User: What surface of the target does this nanobody cover? The target is a DUF2218 domain-containing protein from Leeia.

Target sequence: MTIMLQSEAIVQTSEASRLLFKLCKHFARKIDVQFDERQARACFPWGGCHMQATAEDLVFRCQASSEDNLQQLQTVLQAHLELLTRKVPLTCCWSQPLDLS

Starting nanobody: EVQLVESGGGQVETGGSLRLSCQASGSISSALAVAWFRQRPGKEREFVATILIARDTITYGSSVKGRFTISRDNAKSTVYLQMNSLKPEDTAVYYCYALFGIVTSWGQGTQVTVSS

Reply: It covers a mostly helical face, from target Asp68 to Glu82, plus nearby Phe27, Lys30, Trp46 and the loop around Arg86. The binder's framework meets the Asp68 end, CDR1 the middle and CDR2 the Glu82 end, while CDR3 reaches across to Phe27. Numbering is sequential along each chain, not an antibody scheme. All structures and binding changes here come from computed predictions, not measurements.

User: The first round makes p.Ala33Leu in CDR1. If built, would it beat the starting design?

Reply: Probably not; it is predicted to fall far short. Binder Ala33 only grazes target Thr75, and the leucine variant has no reliable pose. There may be too little room against the helix for a larger side chain.

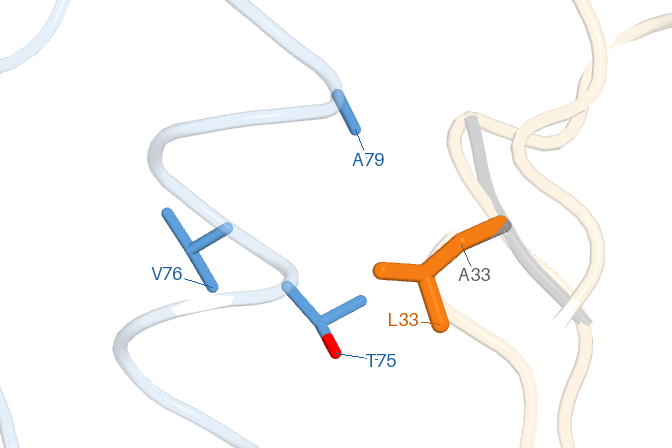
Edit p.Ala33Leu laid onto the earlier pose near target Thr75, Val76 and Ala79, with the old side chain gray, the new one orange and target residues blue. Throughout, dashed lines are the polar contacts of just the one model drawn; the discussion ignores those that don't recur across predictions.

User: Where does p.Arg55Phe, in CDR2, land relative to the start?

Reply: Far below it in the prediction. Binder Arg55 lies against target Glu82, Arg86 and Pro89 and hydrogen-bonds to Thr85 and the Arg86 backbone. Phenylalanine leaves the pose uncertain; perhaps a rigid ring fits poorly where a flexible chain lay.

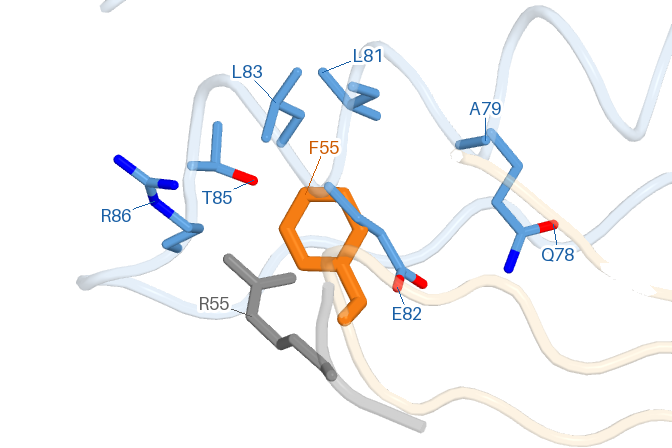
Edit p.Arg55Phe laid onto the earlier pose near target Glu82, Thr85 and Arg86.

User: With p.Leu32Val in CDR1, does the binder hold on as well?

Reply: No, its predicted hold is much weaker. Binder Leu32 rests on target His80, whereas the valine variant cannot be placed with confidence. Valine is also hydrophobic but shorter, so reach may matter.

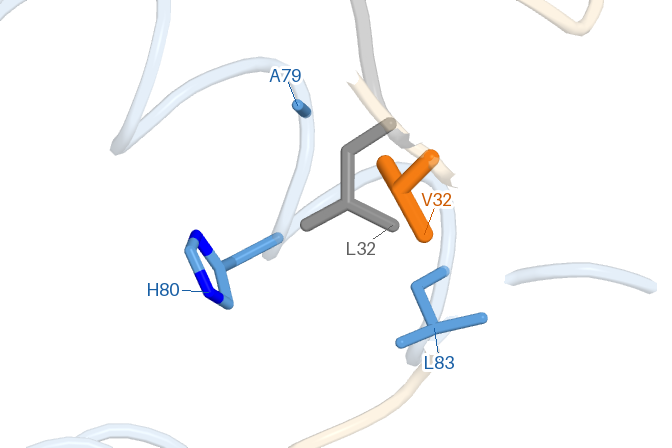
Edit p.Leu32Val near target Ala79, His80 and Leu83.

User: Would p.Leu52Ser, in CDR2, beat the start?

Reply: Probably not; it is expected to do far worse. Binder Leu52 covers target Gln78, Ala79 and Glu82. Serine gives no dependable pose, plausibly because a small polar group leaves that stretch of helix uncovered.

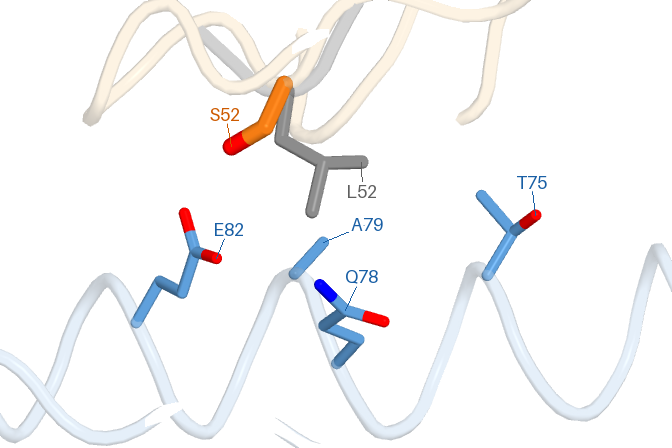
Edit p.Leu52Ser laid onto the earlier pose near target Gln78, Ala79 and Glu82.

User: Where do p.Leu52Tyr, p.Ala54Arg and p.Arg55Leu land together, all in CDR2?

Reply: Above the start in predicted binding, so this becomes the current lead. Binder Tyr52 keeps leucine's contacts and adds target Thr75. Where Ala54 touched target Glu82, Arg54 hydrogen-bonds to the backbone of Glu82 and Thr85 and leans on Leu83. Binder Leu55 gives up arginine's hydrogen bonds and Arg86 contact but still meets target Glu82 and Pro89. Binder Leu32 also gains target Ala79. Broader coverage of the helix may help, though no single edit can take the credit.

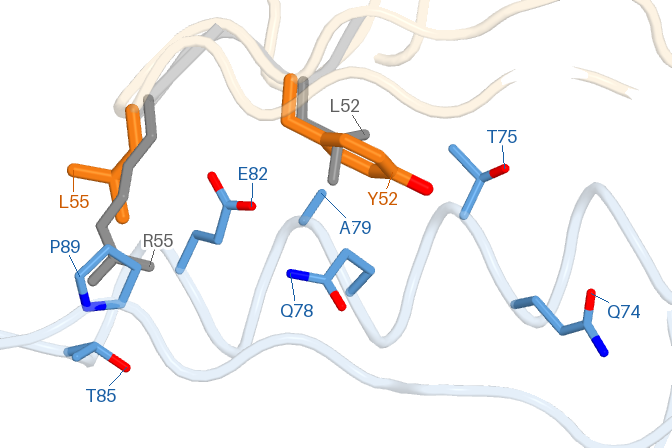
Edits p.Arg55Leu and p.Leu52Tyr near target Thr75, Gln78, Ala79, Glu82 and Pro89.

User: Does it hold on as well with p.Val34Met in CDR1, plus p.Tyr52Leu and p.Arg54Ala?

Reply: No, it is modelled to hold less well, and the current lead stays. Binder position 34 has no lasting target contact either way. Leu52 loses target Thr75, and Ala54 keeps target Leu83 without the backbone hydrogen bonds. Those losses may outweigh binder Leu55's new contact with target Arg86, but the edits cannot be separated.

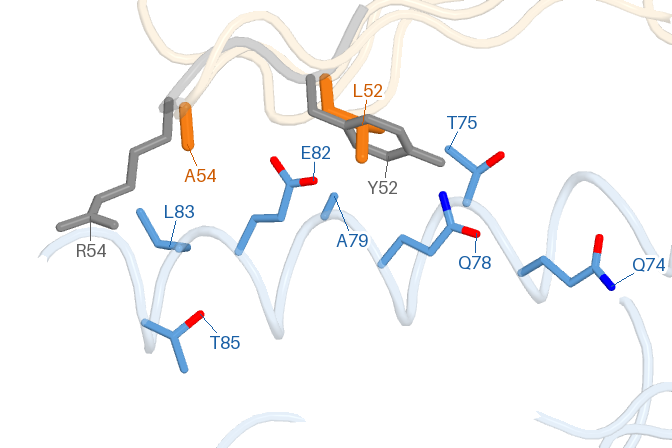
Edits p.Tyr52Leu and p.Arg54Ala near target Thr75, Glu82, Leu83 and Thr85.

User: Would p.Tyr52Gly, with p.Tyr97Gln and p.Gly101His in CDR3, beat the current lead?

Reply: Probably not; the prediction is far worse. Binder Gly52 loses all of tyrosine's steady contacts. Gln97 hydrogen-bonds to target Gln72, which Tyr97 rested against. Gly101 only brushed target Lys30 and His80, while His101 touches Lys30 and hydrogen-bonds to His26. Uncovering the helix is a plausible cost, though it is not tested alone here.

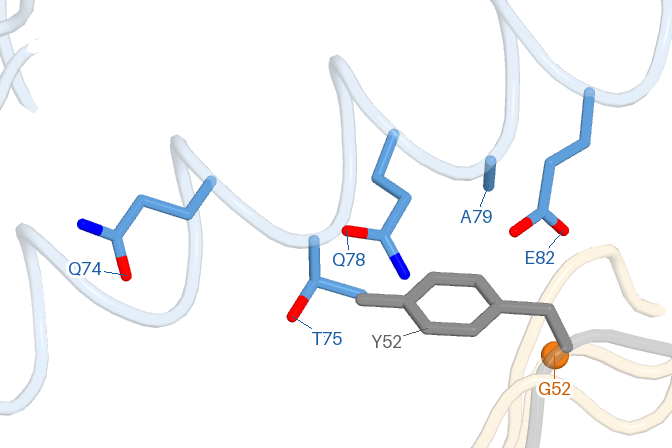
Edit p.Tyr52Gly near target Thr75, Gln78, Ala79 and Glu82.

User: Where does p.Leu32Ser land when combined with p.Gly101Arg and p.Ile102Leu in CDR3?

Reply: Far below the current lead, by prediction, with no trustworthy pose. Serine removes the hydrophobic side chain that met target Ala79 and His80, arginine brings positive charge near target Lys30, and leucine reshapes the group lying on target Phe27 and Lys30. Any of these could contribute.

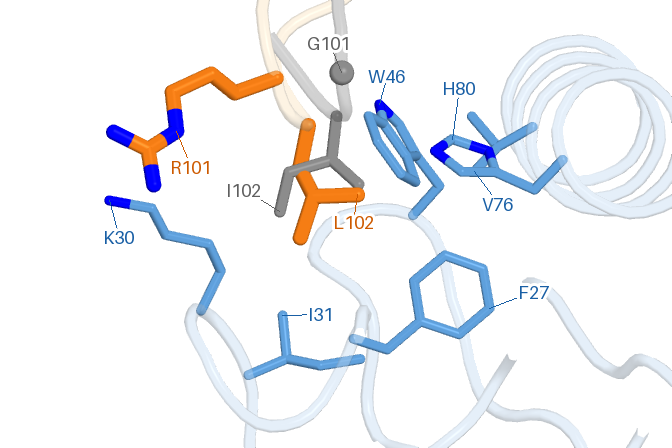
Edits p.Ile102Leu and p.Gly101Arg near target Phe27, Lys30 and His80.

User: Does the hold stay as good with p.Arg54Val, p.Tyr97Asp and p.Gly101Pro?

Reply: No, it is predicted to be much weaker, and the pose is unresolved. Valine cannot make arginine's side-chain hydrogen bonds to the target backbone, aspartate removes the ring beside target Gln72, and proline restricts the CDR3 backbone. Which matters most is unclear.

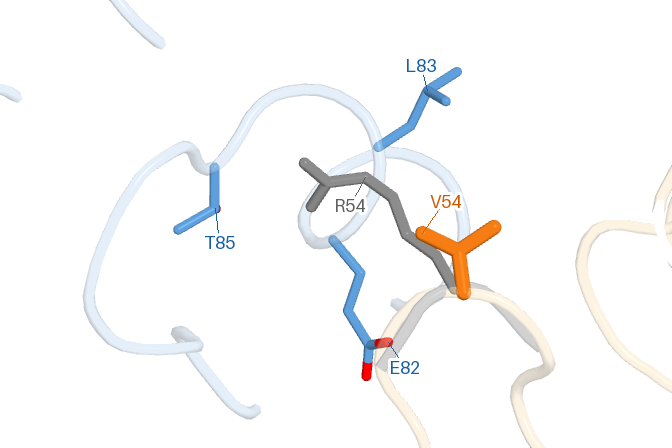
Edit p.Arg54Val laid onto the earlier pose near target Glu82, Leu83 and Thr85.

User: Would p.Leu32Gln alone beat the current lead?

Reply: Probably not; it is expected to fall short. Binder Gln32 keeps target Ala79 but trades His80 for Leu83. Taken with the valine result, this suggests the site prefers both leucine's length and its nonpolar tip.

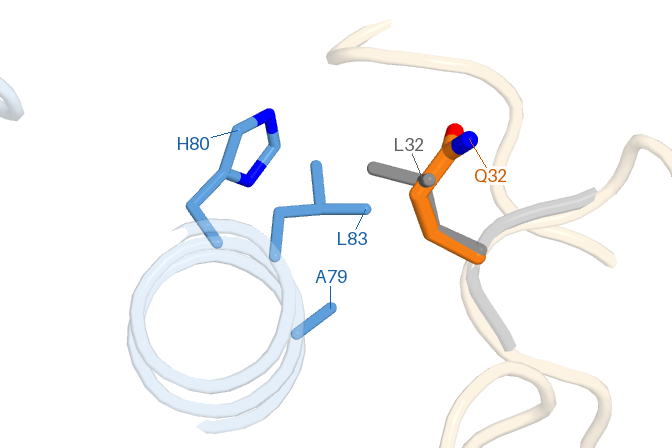
Edit p.Leu32Gln near target Ala79, His80 and Leu83.

User: Where does p.Gly101Asp land?

Reply: Above the current lead in predicted binding, and it takes over. Where glycine hardly reached the target, binder Asp101 forms a salt bridge with target Lys30 and hydrogen bonds with His26 and His80. Binder Leu32 also picks up target Leu83. A short, negative side chain appears to complement this cluster of lysine and histidines.

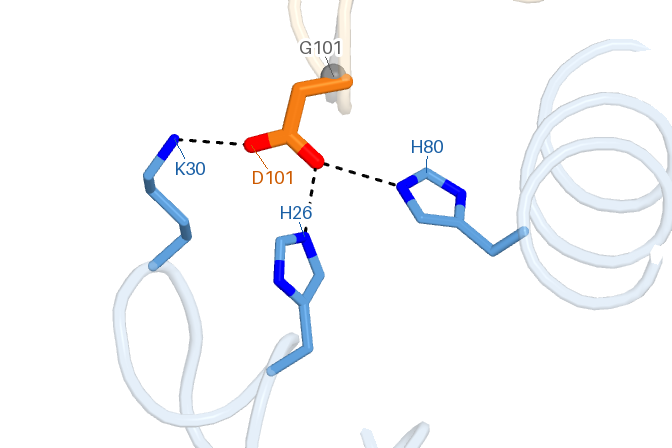
Edit p.Gly101Asp near target His26, Lys30 and His80.

User: With p.Arg54Gln added, does it hold on as well?

Reply: Yes, and the prediction is even better, making this the current lead. Binder Arg54 hydrogen-bonds to the target Glu82 backbone and touches Leu83, but sits close to the like-charged Arg86. Gln54 gives up that bond and nestles against Glu82, Leu83 and Arg86. It probably relieves repulsion while remaining long enough to make contact. Elsewhere, binder Asp101 gains a backbone hydrogen bond with target His80, and Leu32 loses target Leu83.

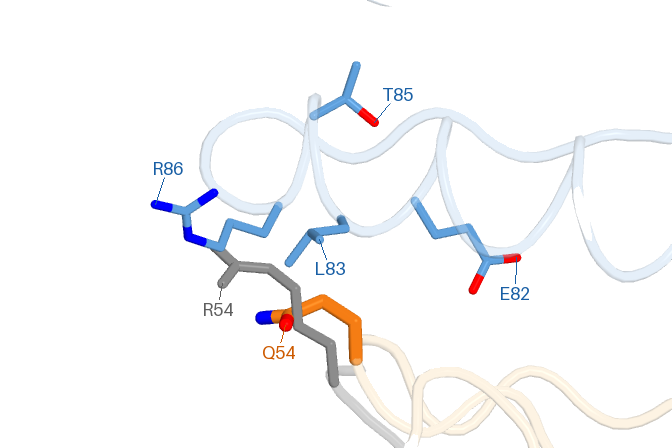
Edit p.Arg54Gln near target Glu82, Leu83 and Arg86.

User: Would p.Ala33Gly beat the current lead?

Reply: Probably not; it is computed to be far worse. Binder Ala33 just skims target Thr75 and Ala79, yet glycine leaves no convincing pose. Such light contacts don't explain the size of the drop. Since leucine also fares badly, the methyl group may fit a tight space or steady CDR1.

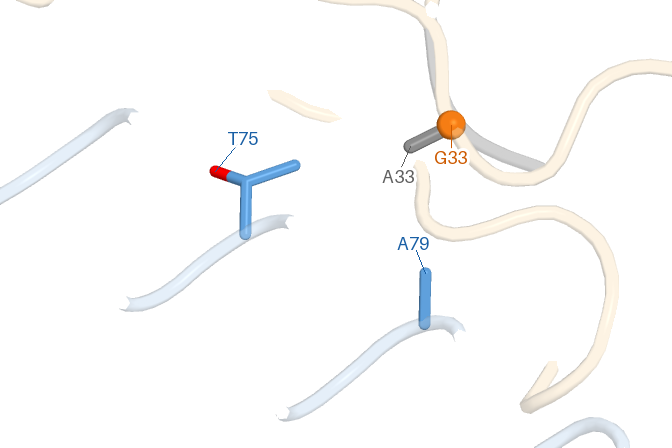
Edit p.Ala33Gly laid onto the earlier pose near target Thr75 and Ala79.

User: Where does p.Ile102Thr land?

Reply: Far below the current lead in the prediction. Binder Ile102 lies against target Phe27 and Lys30, and the threonine variant has no settled pose. Threonine keeps the branching but is smaller and polar, which likely suits the aromatic ring and lysine's carbon chain less well.

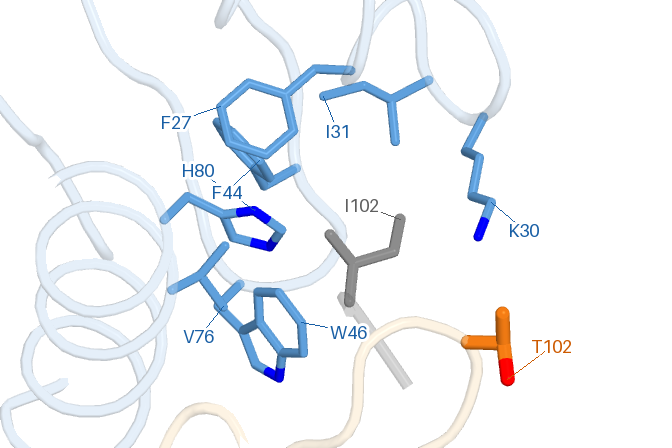
Edit p.Ile102Thr laid onto the earlier pose near target Phe27, Lys30 and Trp46.

User: Does it hold on as well with p.Tyr52Trp?

Reply: No, the expected hold is far weaker. Binder Tyr52 spans target Thr75, Gln78, Ala79 and Glu82, while tryptophan yields no reliable placement. Serine's result suggests this position needs bulk, but a double ring may be too wide.

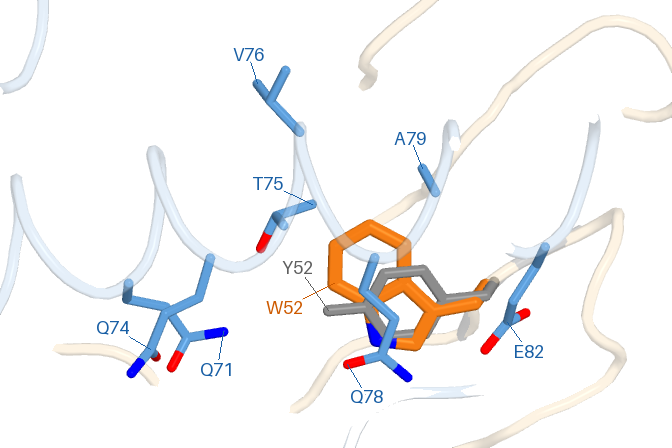
Edit p.Tyr52Trp laid onto the earlier pose near target Thr75, Gln78, Ala79 and Glu82.

User: Would p.Thr50His, in CDR2, beat the current lead?

Reply: Probably not; it is predicted to fall short. Binder Thr50 scarcely meets target Gln71 and Thr75, whereas His50 presses on both and hydrogen-bonds to Thr75. Meanwhile, target Gln72 loses binder Tyr97 and gains Trp106. The larger ring may shift how the binder sits, so added contacts need not mean a better fit.

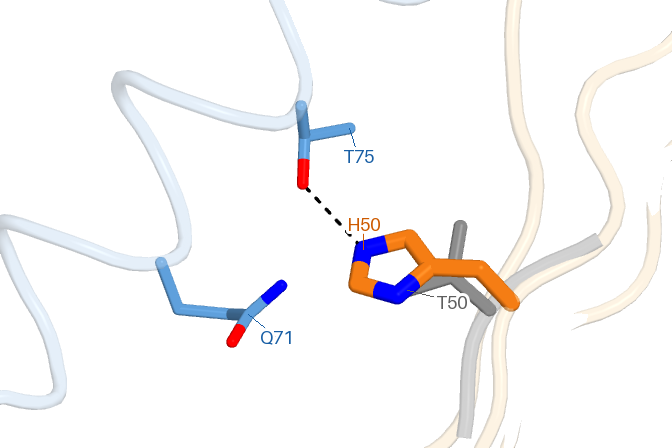
Edit p.Thr50His near target Gln71 and Thr75.

User: Where do p.Tyr52Gln and p.Leu55Tyr land together with p.Thr104Trp in CDR3?

Reply: Far below the current lead in modelled binding. Binder Gln52 loses target Thr75 but hydrogen-bonds to Gln78 and Glu82. Tyr55 adds contact with target Arg86 and hydrogen bonds to the Thr85 and Arg86 backbone. Trp104 keeps target Trp46 and adds Gln72 and Thr75. However, binder Gln54 loses target Glu82 and Arg86. Crowding by a ring at 55 would fit the phenylalanine result, but the contacts don't single out a cause.

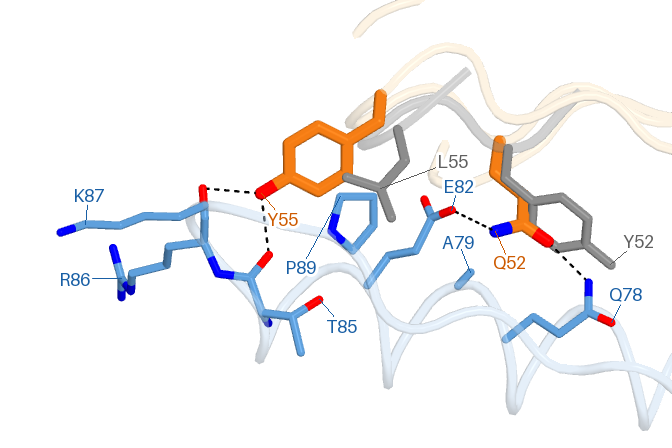
Edits p.Tyr52Gln and p.Leu55Tyr near target Gln78, Glu82, Thr85 and Arg86.

User: Which design comes out best overall?

Reply: The one carrying p.Leu52Tyr, p.Ala54Gln, p.Arg55Leu and p.Gly101Asp relative to the start. It is predicted to bind far better than the starting nanobody, with a confidently modelled interface.

Final sequence: EVQLVESGGGQVETGGSLRLSCQASGSISSALAVAWFRQRPGKEREFVATIYIQLDTITYGSSVKGRFTISRDNAKSTVYLQMNSLKPEDTAVYYCYALFDIVTSWGQGTQVTVSS

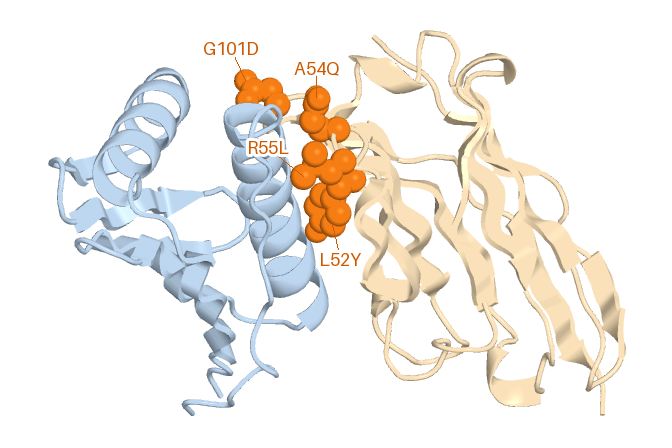
The whole final complex, with the target pale blue, the binder pale orange and side chains that differ from the start as orange spheres.

User: So what does this target want from a binder?

Reply: The predictions favor close-fitting cover along the helix, with charges matched at its edges. Binder Leu32 suits target Ala79 and His80, and Ile102 suits target Phe27 and Lys30. Binder position 101 favors aspartate, facing target His26, Lys30 and His80, and position 54 favors neutral glutamine over arginine beside target Arg86. Tyr52 along the helix and Leu55 by target Pro89 belong to the best design, though they arrive only in a combined change.

Other contacts come from binder Phe37, Arg45 and Phe47 at target Asp68 and Gln71, Thr57 at Glu82, Tyr97 at Gln72, Leu99 at Thr75 and Val76, and Thr104 at Trp46. None of these is tested alone.

The predictions argue against shorter or polar side chains at binder positions 32 and 102, very small ones or tryptophan at 52, and rings at 50 or 55. They also favor leaving Ala33 as it is, neither larger nor smaller.